Student: How does a binder grip a surface that mixes positive charges, aromatic rings and exposed backbone? That is the problem at this site on the KH-like domain of the GTPase Der from Actinobacillus pleuropneumoniae serotype 3.

The target is: QKTSTSMLTRILRMAADEHQPPLVNGRRVKLKYAHPGGYNPPIIVIHGNQVEKLADSYKRYLSNYFRKSLKIIGSPIRIQFQEGN

The starting 94-residue minibinder is: DEIVRLGPYEATIQADEVDDEDEGETFIRFFAALRVPADADVPALRAAVHQLARDLGYEVALNAKGKAKADVLHLEPDASGRYQTLFLSFLVRQ

In silico complex, binder last:
Amino acid sequence: QKTSTSMLTRILRMAADEHQPPLVNGRRVKLKYAHPGGYNPPIIVIHGNQVEKLADSYKRYLSNYFRKSLKIIGSPIRIQFQEGN
Amino acid sequence: DEIVRLGPYEATIQADEVDDEDEGETFIRFFAALRVPADADVPALRAAVHQLARDLGYEVALNAKGKAKADVLHLEPDASGRYQTLFLSFLVRQ
Repeated sequence: QKTSTSMLTRILRMAADEHQPPLVNGRRVKLKYAHPGGYNPPIIVIHGNQVEKLADSYKRYLSNYFRKSLKIIGSPIRIQFQEGN
Repeated sequence: DEIVRLGPYEATIQADEVDDEDEGETFIRFFAALRVPADADVPALRAAVHQLARDLGYEVALNAKGKAKADVLHLEPDASGRYQTLFLSFLVRQ
């Protein structure tokens, strides 16, 4: 089961296009790209600006979107948000 | 995926393109996974992996603080607790 930065980033962009992140402090949270962080369990690292301030409901939306897009059934995935500079 | 020796360890390496639109630049994400003892010196391993990237011909991209850009490290202990897999990701230029 091979996941790449380009594939994960494409899924991230589709998710954000379908349901845009909410504003934080009057500014839009920017989701820049995603990549694998580990494999057992699968970890997806999402880089962006103000990502650590994302609402839990939006974090759940992203997690469900990735789980569905990657067809992960019966196992956990972990999303890690990494604030960009 | 490539396998490269790093001291006493074998590192599995991946390199993927990443477009950073804020920087207006395409970087390479250098990713390494290696199995190490649970008591390994993690800061030293981080530095060694950065140097491995340089030895392989990459330039480690630095943030404003002079540290590896987008550097993310994760440790995954095995069932015995005697070993762990170190995963490290950061941006480089070719």

Tutor: It needs contacts that repay the cost of displacing water. All structures and outcomes here are computed, with nothing measured in a laboratory. Each trial makes replacements in the baseline, the best binder so far.

Student: What comes of aspartate 71 to glutamate with valine 72 to tryptophan?

Tutor: The pair is predicted to strengthen binding and becomes the baseline. On binder strand 4, Val72 touches target Val45 and Gln82, whereas Trp72 covers target Gly37, Ile43, Val45 and Gln80 and hydrogen-bonds to the last. Glu71 only grazes the target, so the broader ring is the likelier contributor.

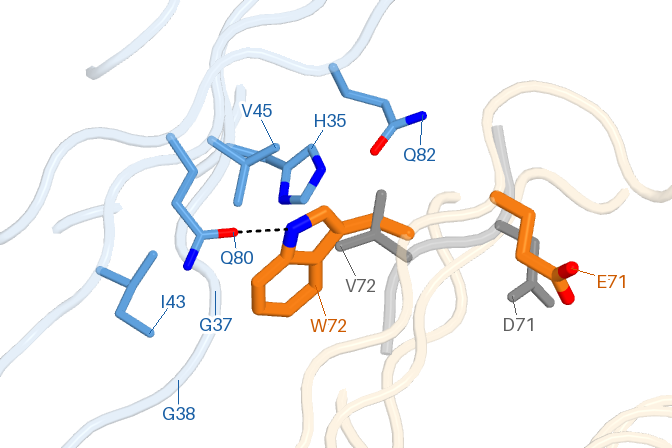
Valine 72 to tryptophan and aspartate 71 to glutamate, with old side chains gray, new ones orange, and target residues including Gly37, Val45 and Gln80 blue. The close-ups each come from a single predicted structure, whose polar contacts are dashed; a bond that most other predictions lack is treated as absent in the text.

Student: And histidine 74 to aspartate with serine 89 to asparagine?

Tutor: That is computed to be unfavorable, so the baseline stays. Asn89 gains a hydrogen bond to target His35, but binder positions 74 and 72 both lose their packing against target Ile43. A short carboxylate is probably a poor neighbor for that nonpolar side chain.

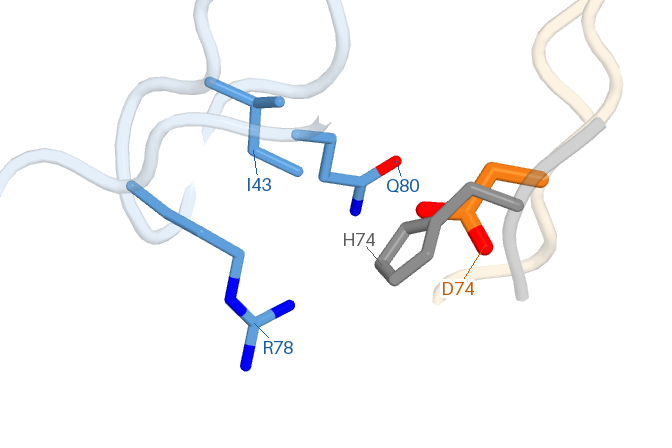
Histidine 74 to aspartate, beside target Ile43, Arg78 and Gln80.

Student: What about arginine 29 to methionine with phenylalanine 87 to histidine?

Tutor: Binding is predicted to weaken, and the pair is dropped. Met29 lies against target Thr5, Tyr33 and His35 but lacks arginine's hydrogen bond to Thr5. His87 bonds to the backbone of target Gly37, giving up phenylalanine's cover of target Gly38 and Tyr39. Either trade could be responsible.

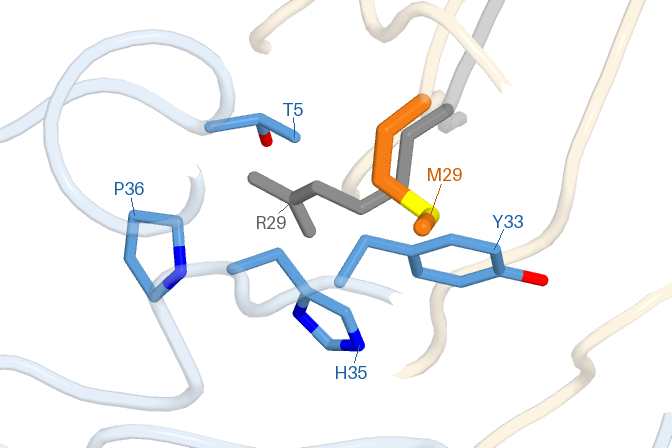
Arginine 29 to methionine, near target Thr5, Tyr33 and His35.

Student: Aspartate 22 to lysine with phenylalanine 31 to asparagine?

Tutor: These are predicted to diminish binding greatly and are discarded. In the baseline, Asp22 forms a salt bridge from its loop to target Lys30, and Phe31 rests on target Gly37. The variant cannot be placed reliably, so repulsion between lysines is only a plausible explanation.

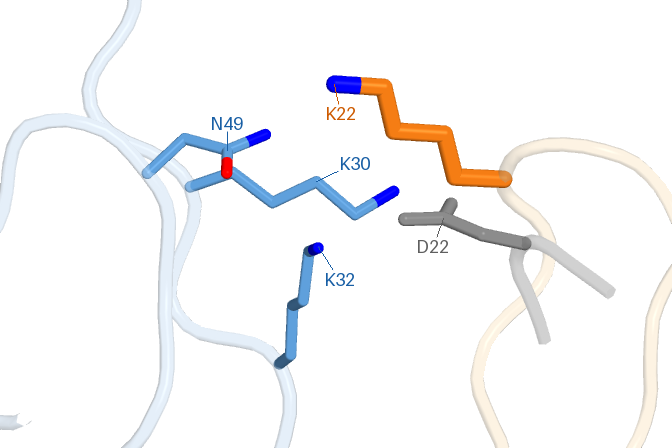
Aspartate 22 to lysine, with target Lys30, Lys32 and Asn49.

Student: How about tryptophan 72 to histidine with glutamate 76 to tyrosine?

Tutor: The trial is computed to be highly unfavorable, leaving the baseline unchanged. It removes the large ring over target Val45 and the charge paired with target Arg78. No dependable binding arrangement emerges to show which loss matters more.

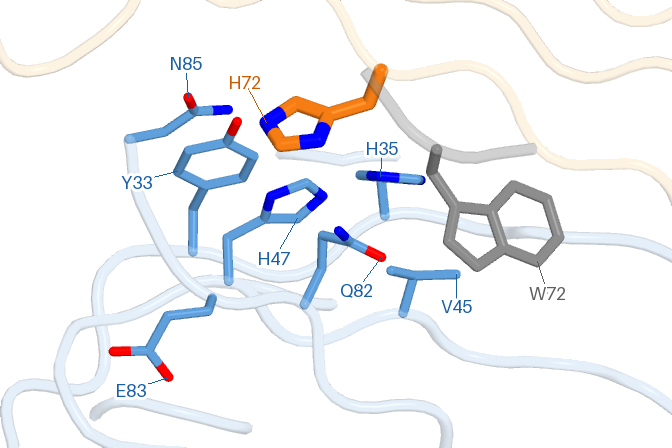
Tryptophan 72 to histidine, with target His35, Val45 and Gln82.

Student: What does alanine 70 to glycine do alone?

Tutor: It is predicted to boost binding and is carried forward. Both versions of this loop residue merely brush target Tyr33 and His47, so local contacts explain little. Elsewhere, binder Asp19 and Glu21 gain contacts with target Arg13, perhaps because the binder settles differently.

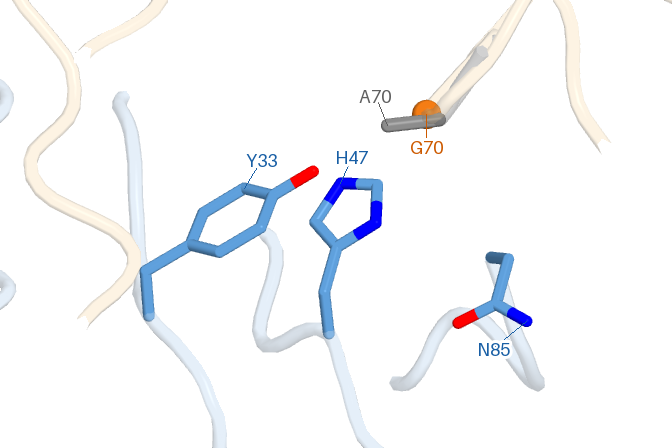
Alanine 70 to glycine, near target Tyr33, His47 and Asn85.

Student: And alanine 15 to leucine?

Tutor: This is computed to be probably unfavorable, so alanine stays. Neither side chain on strand 2 keeps in touch with the target. Contacts with target Tyr39 appear elsewhere and a hydrogen bond to target Arg13 disappears, which offers no clear explanation.

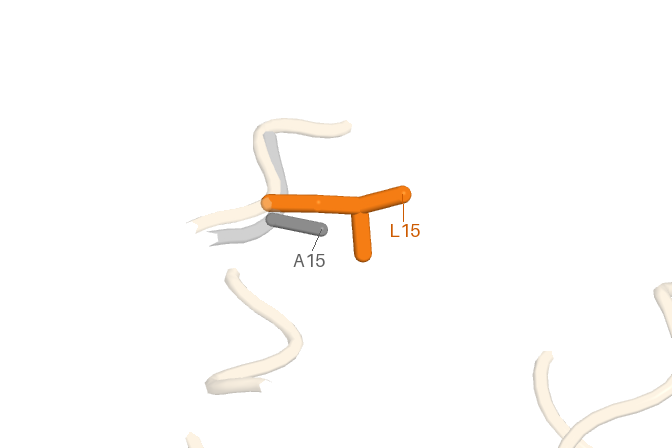
Alanine 15 to leucine, with no target residue close enough to draw.

Student: What about phenylalanine 31 to asparagine with leucine 91 to tryptophan?

Tutor: Together they are predicted to strengthen binding slightly, and both enter the baseline. On strand 5, Trp91 leans on target Tyr33, which leucine hardly reaches, while Asn31 gives up the contact with target Gly37. Since Asn31 is tolerated here, suspicion for its earlier poor showing falls on its partner, Lys22.

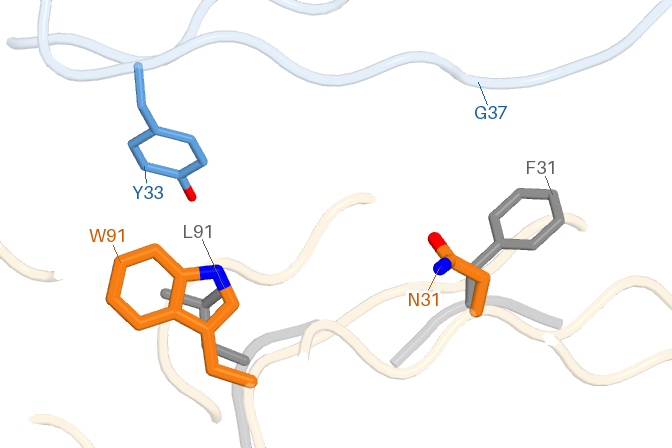
Leucine 91 to tryptophan and phenylalanine 31 to asparagine, with target Tyr33 and Gly37.

Student: Glutamate 21 to tyrosine with arginine 29 to asparagine?

Tutor: Binding is predicted to weaken sharply, so neither is kept. Tyr21 bonds to the backbone of target Lys32 and Tyr33 but sacrifices the salt bridge to target Arg13. Asn29 still holds target His35, yet binder positions 16, 18 and 29 all lose contacts with target Thr5. The gains apparently cannot cover those losses.

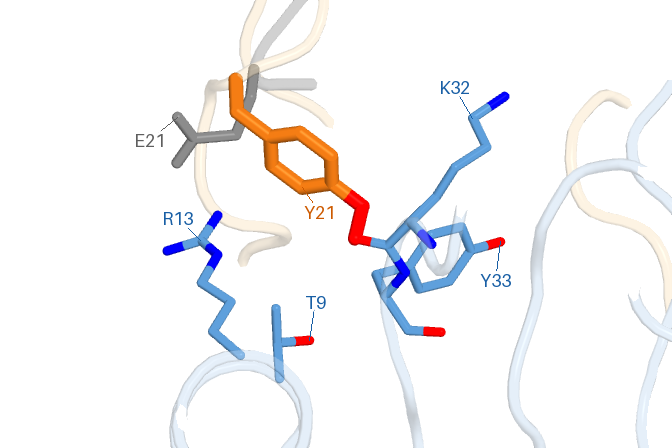
Glutamate 21 to tyrosine, near target Arg13, Lys32 and Tyr33.

Student: What happens with aspartate 16 to leucine and glutamate 21 to tryptophan?

Tutor: They are computed to be strongly unfavorable and are set aside. Leucine cannot reproduce aspartate's hydrogen bonds to target Thr5. Trp21 leaves target Arg13 for Thr5, Ser6 and Tyr33, and the binder shifts. The two acids may help position it.

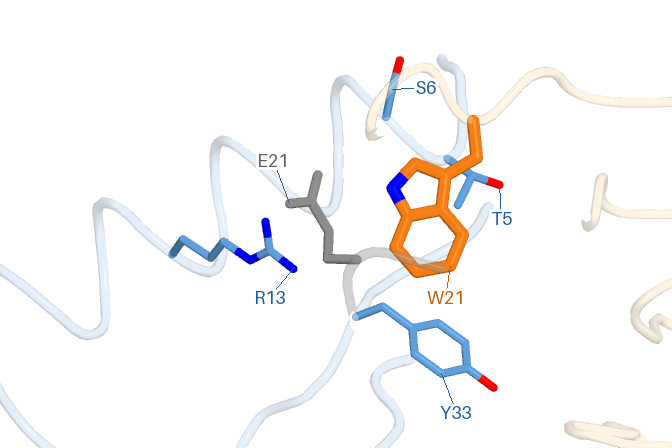
Glutamate 21 to tryptophan, with the old binder overlaid on the new pose beside target Thr5, Ser6, Arg13 and Tyr33.

Student: How about arginine 29 to methionine, tryptophan 72 to tyrosine and tryptophan 91 to leucine?

Tutor: This trio is predicted to boost binding greatly and becomes the baseline. On strand 3, Met29 exchanges arginine's hydrogen bonds for packing across target Thr5, Tyr33 and His35. Tyr72 still covers target His35, Gly37 and Val45, but its hydrogen bond goes to the Gly37 backbone instead of Gln80. Leu91 retains the contact with target Tyr33.

The binder also moves, bringing its Gln14 to the backbone of target Thr3 and Thr5. No replacement can take sole credit, and Met29's earlier trial suggests that its partners matter.

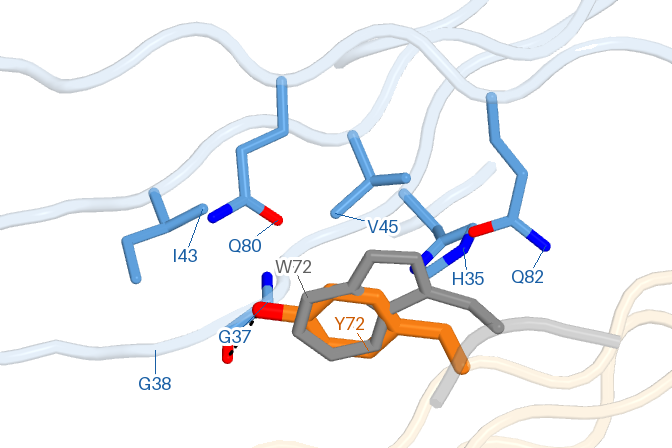
Tryptophan 72 to tyrosine, beside target His35, Gly37, Val45 and Gln80.

Student: And asparagine 31 to methionine with glutamine 94 to arginine?

Tutor: The pair is predicted to diminish binding and is dropped. In this baseline Asn31 hydrogen-bonds to target Thr5. Methionine instead touches target His35 and Pro36, and binder Gln14 loses its backbone bonds. Position 94 makes no lasting contact either way, making position 31 the likelier cause.

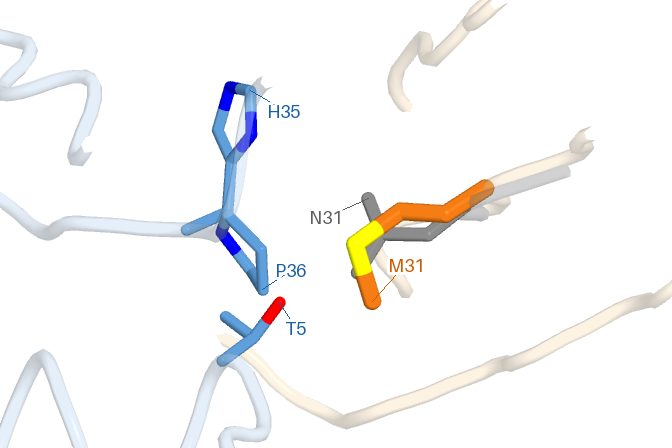
Asparagine 31 to methionine, near target Thr5, His35 and Pro36.

Student: Methionine 29 to serine with phenylalanine 87 to methionine?

Tutor: Predicted binding is about the same, so the baseline stands. Ser29 gives up target Tyr33 and His35 but hydrogen-bonds to target Thr5. Met87 preserves phenylalanine's packing on target Gly37 and Tyr39, suggesting that a ring is not essential there.

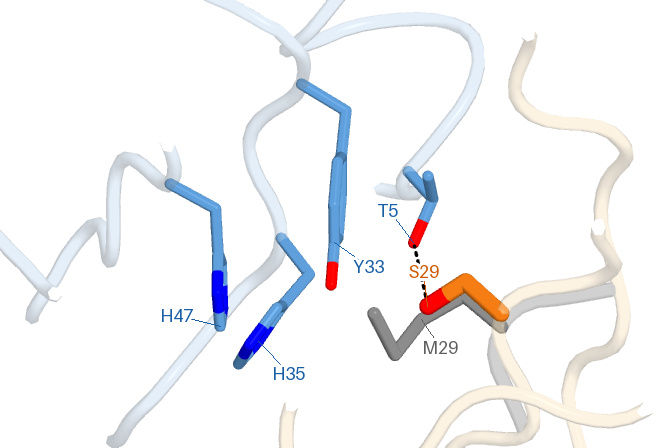
Methionine 29 to serine, near target Thr5, Tyr33 and His35.

Student: What about methionine 29 to phenylalanine?

Tutor: It is computed to be unfavorable, and methionine stays. The ring touches the same target residues, Thr5, Tyr33 and His35, but binder Gln14 and Asp16 lose hydrogen bonds to the target backbone. Its rigid bulk may disturb the neighboring strand's fit.

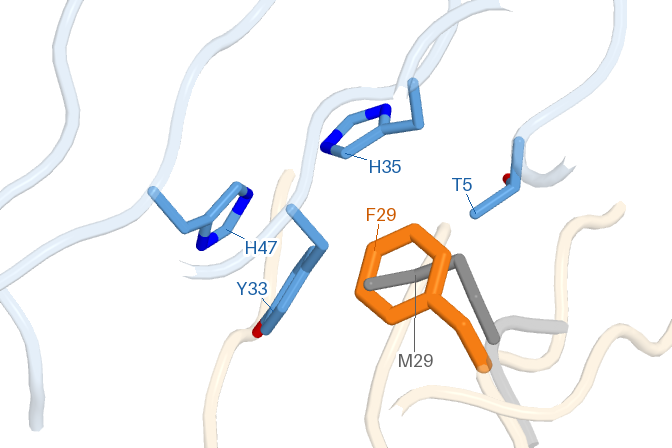
Methionine 29 to phenylalanine, near target Thr5, Tyr33 and His35.

Student: Glycine 70 to serine with glutamate 76 to serine?

Tutor: The trial is computed to be roughly neutral and is not adopted. Ser70 adds a hydrogen bond to target Tyr33. Ser76 keeps glutamate's bond to the backbone of target Tyr39 but loses target Asn40, so gain and loss may cancel.

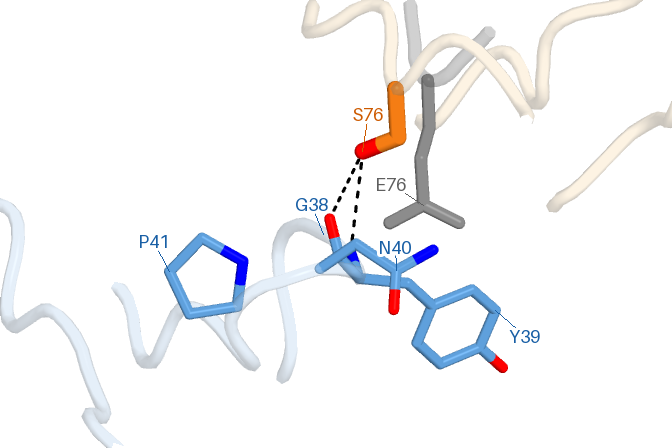
Glutamate 76 to serine, beside target Tyr39 and Asn40.

Student: What comes of glutamine 14 to alanine, glycine 70 to threonine and glutamate 76 to tyrosine?

Tutor: They are predicted to weaken binding greatly, and none is kept. Thr70 gains hydrogen bonds to target Tyr33 and Asn85, and Tyr76 retains those to target Tyr39 and Asn40. Ala14, however, loses glutamine's whole hold on target Thr3 through Thr5. That is the most evident cost, though it is not isolated.

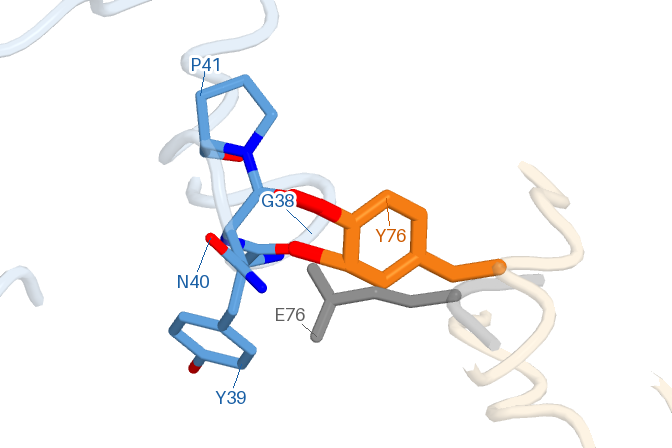
Glutamate 76 to tyrosine, beside target Tyr39 and Asn40.

Student: And aspartate 20 to glutamine with asparagine 31 to methionine?

Tutor: Binding is predicted to diminish, so the baseline holds. Gln20 rests on target Tyr33, losing aspartate's salt bridge to target Lys32. Met31 trades target Thr5 for Pro36, and binder Gln14 again loses its bonds, hinting that Asn31 supports that polar network.

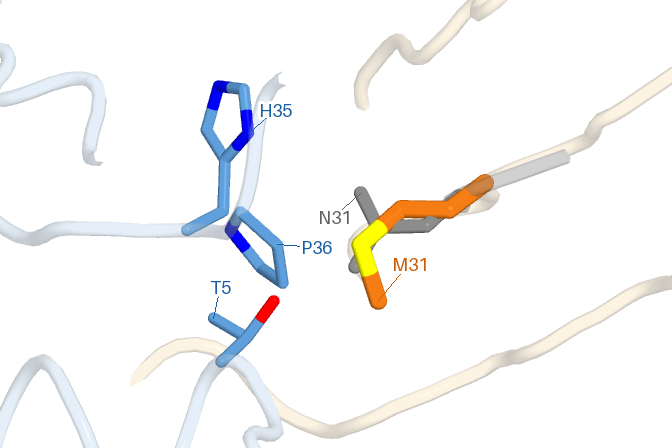
Asparagine 31 to methionine, with target Thr5, His35 and Pro36.

Student: Glutamine 14 to arginine with alanine 47 to glutamate?

Tutor: This is computed to be unfavorable and is discarded. Arg14 keeps the backbone bond to target Thr3, loses the one to Thr5, and brings positive charge near target Lys2, probably causing repulsion. Binder position 47, in the helix, has no stable target contact in either form.

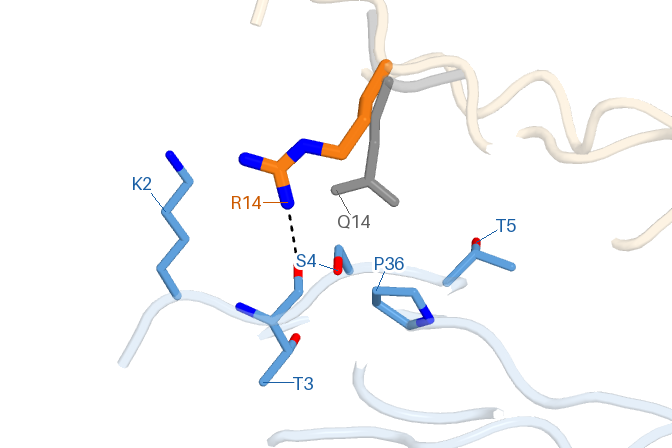
Glutamine 14 to arginine, near target Lys2, Thr3, Ser4 and Thr5.

Student: How about glycine 70 to alanine with histidine 74 to arginine?

Tutor: Predicted binding is essentially unchanged, and the baseline stays. Ala70, like glycine, only skims the target. Arg74 preserves histidine's packing on target Ile43 and bonds to the backbone of target Gly37, while binder Tyr72 loses its own bond there, possibly an even exchange.

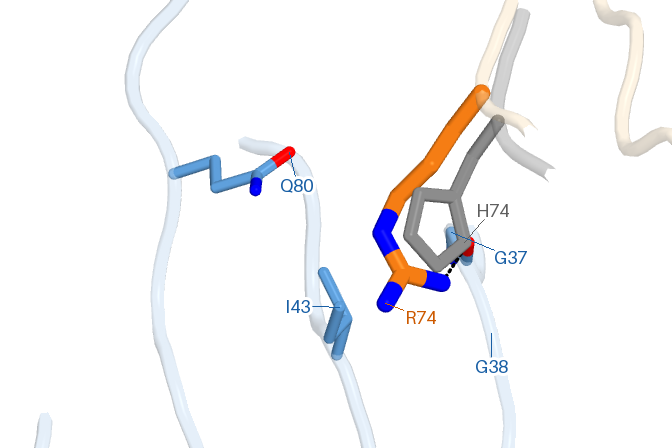
Histidine 74 to arginine, beside target Gly37, Ile43 and Gln80.

Student: Which design is best overall?

Tutor: The current baseline, which is predicted to bind far more strongly than the start. It carries arginine 29 to methionine, phenylalanine 31 to asparagine, alanine 70 to glycine, aspartate 71 to glutamate and valine 72 to tyrosine.

Its sequence is: DEIVRLGPYEATIQADEVDDEDEGETFIMFNAALRVPADADVPALRAAVHQLARDLGYEVALNAKGKAKGEYLHLEPDASGRYQTLFLSFLVRQ

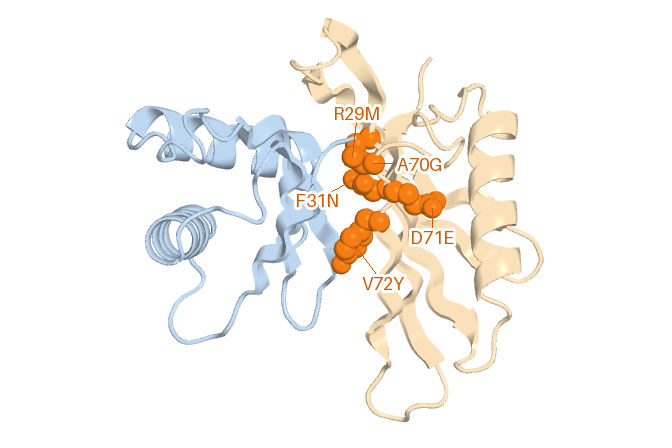
The whole final complex, with the target pale blue, the binder pale orange and side chains that differ from the start as orange spheres.

Student: So what does this target want from a binder?

Tutor: The predictions favor hydrogen-bonding side chains facing target Thr3 through Ser6, supplied by binder Gln14, Asp16 and Asn31, and acids at binder positions 20 and 22 facing target Lys30 and Lys32. Across the target's sheet, they favor an aromatic that can also hydrogen-bond at binder position 72, flexible methionine at 29, and side chains at 74, 87 and 91 that pack against target Ile43, Tyr39 and Tyr33 respectively. Small residues suit binder position 70.

They argue against phenylalanine at binder position 29 and, less certainly because the replacements come in combinations, against positive charge at 14 or 22, aspartate at 74, and nonpolar residues at 14 or 16. Methionine at 31 and aromatics at 21 also fare poorly. New contacts seldom seem to improve predicted binding when they cost the hydrogen bonds to the backbone around target Thr5.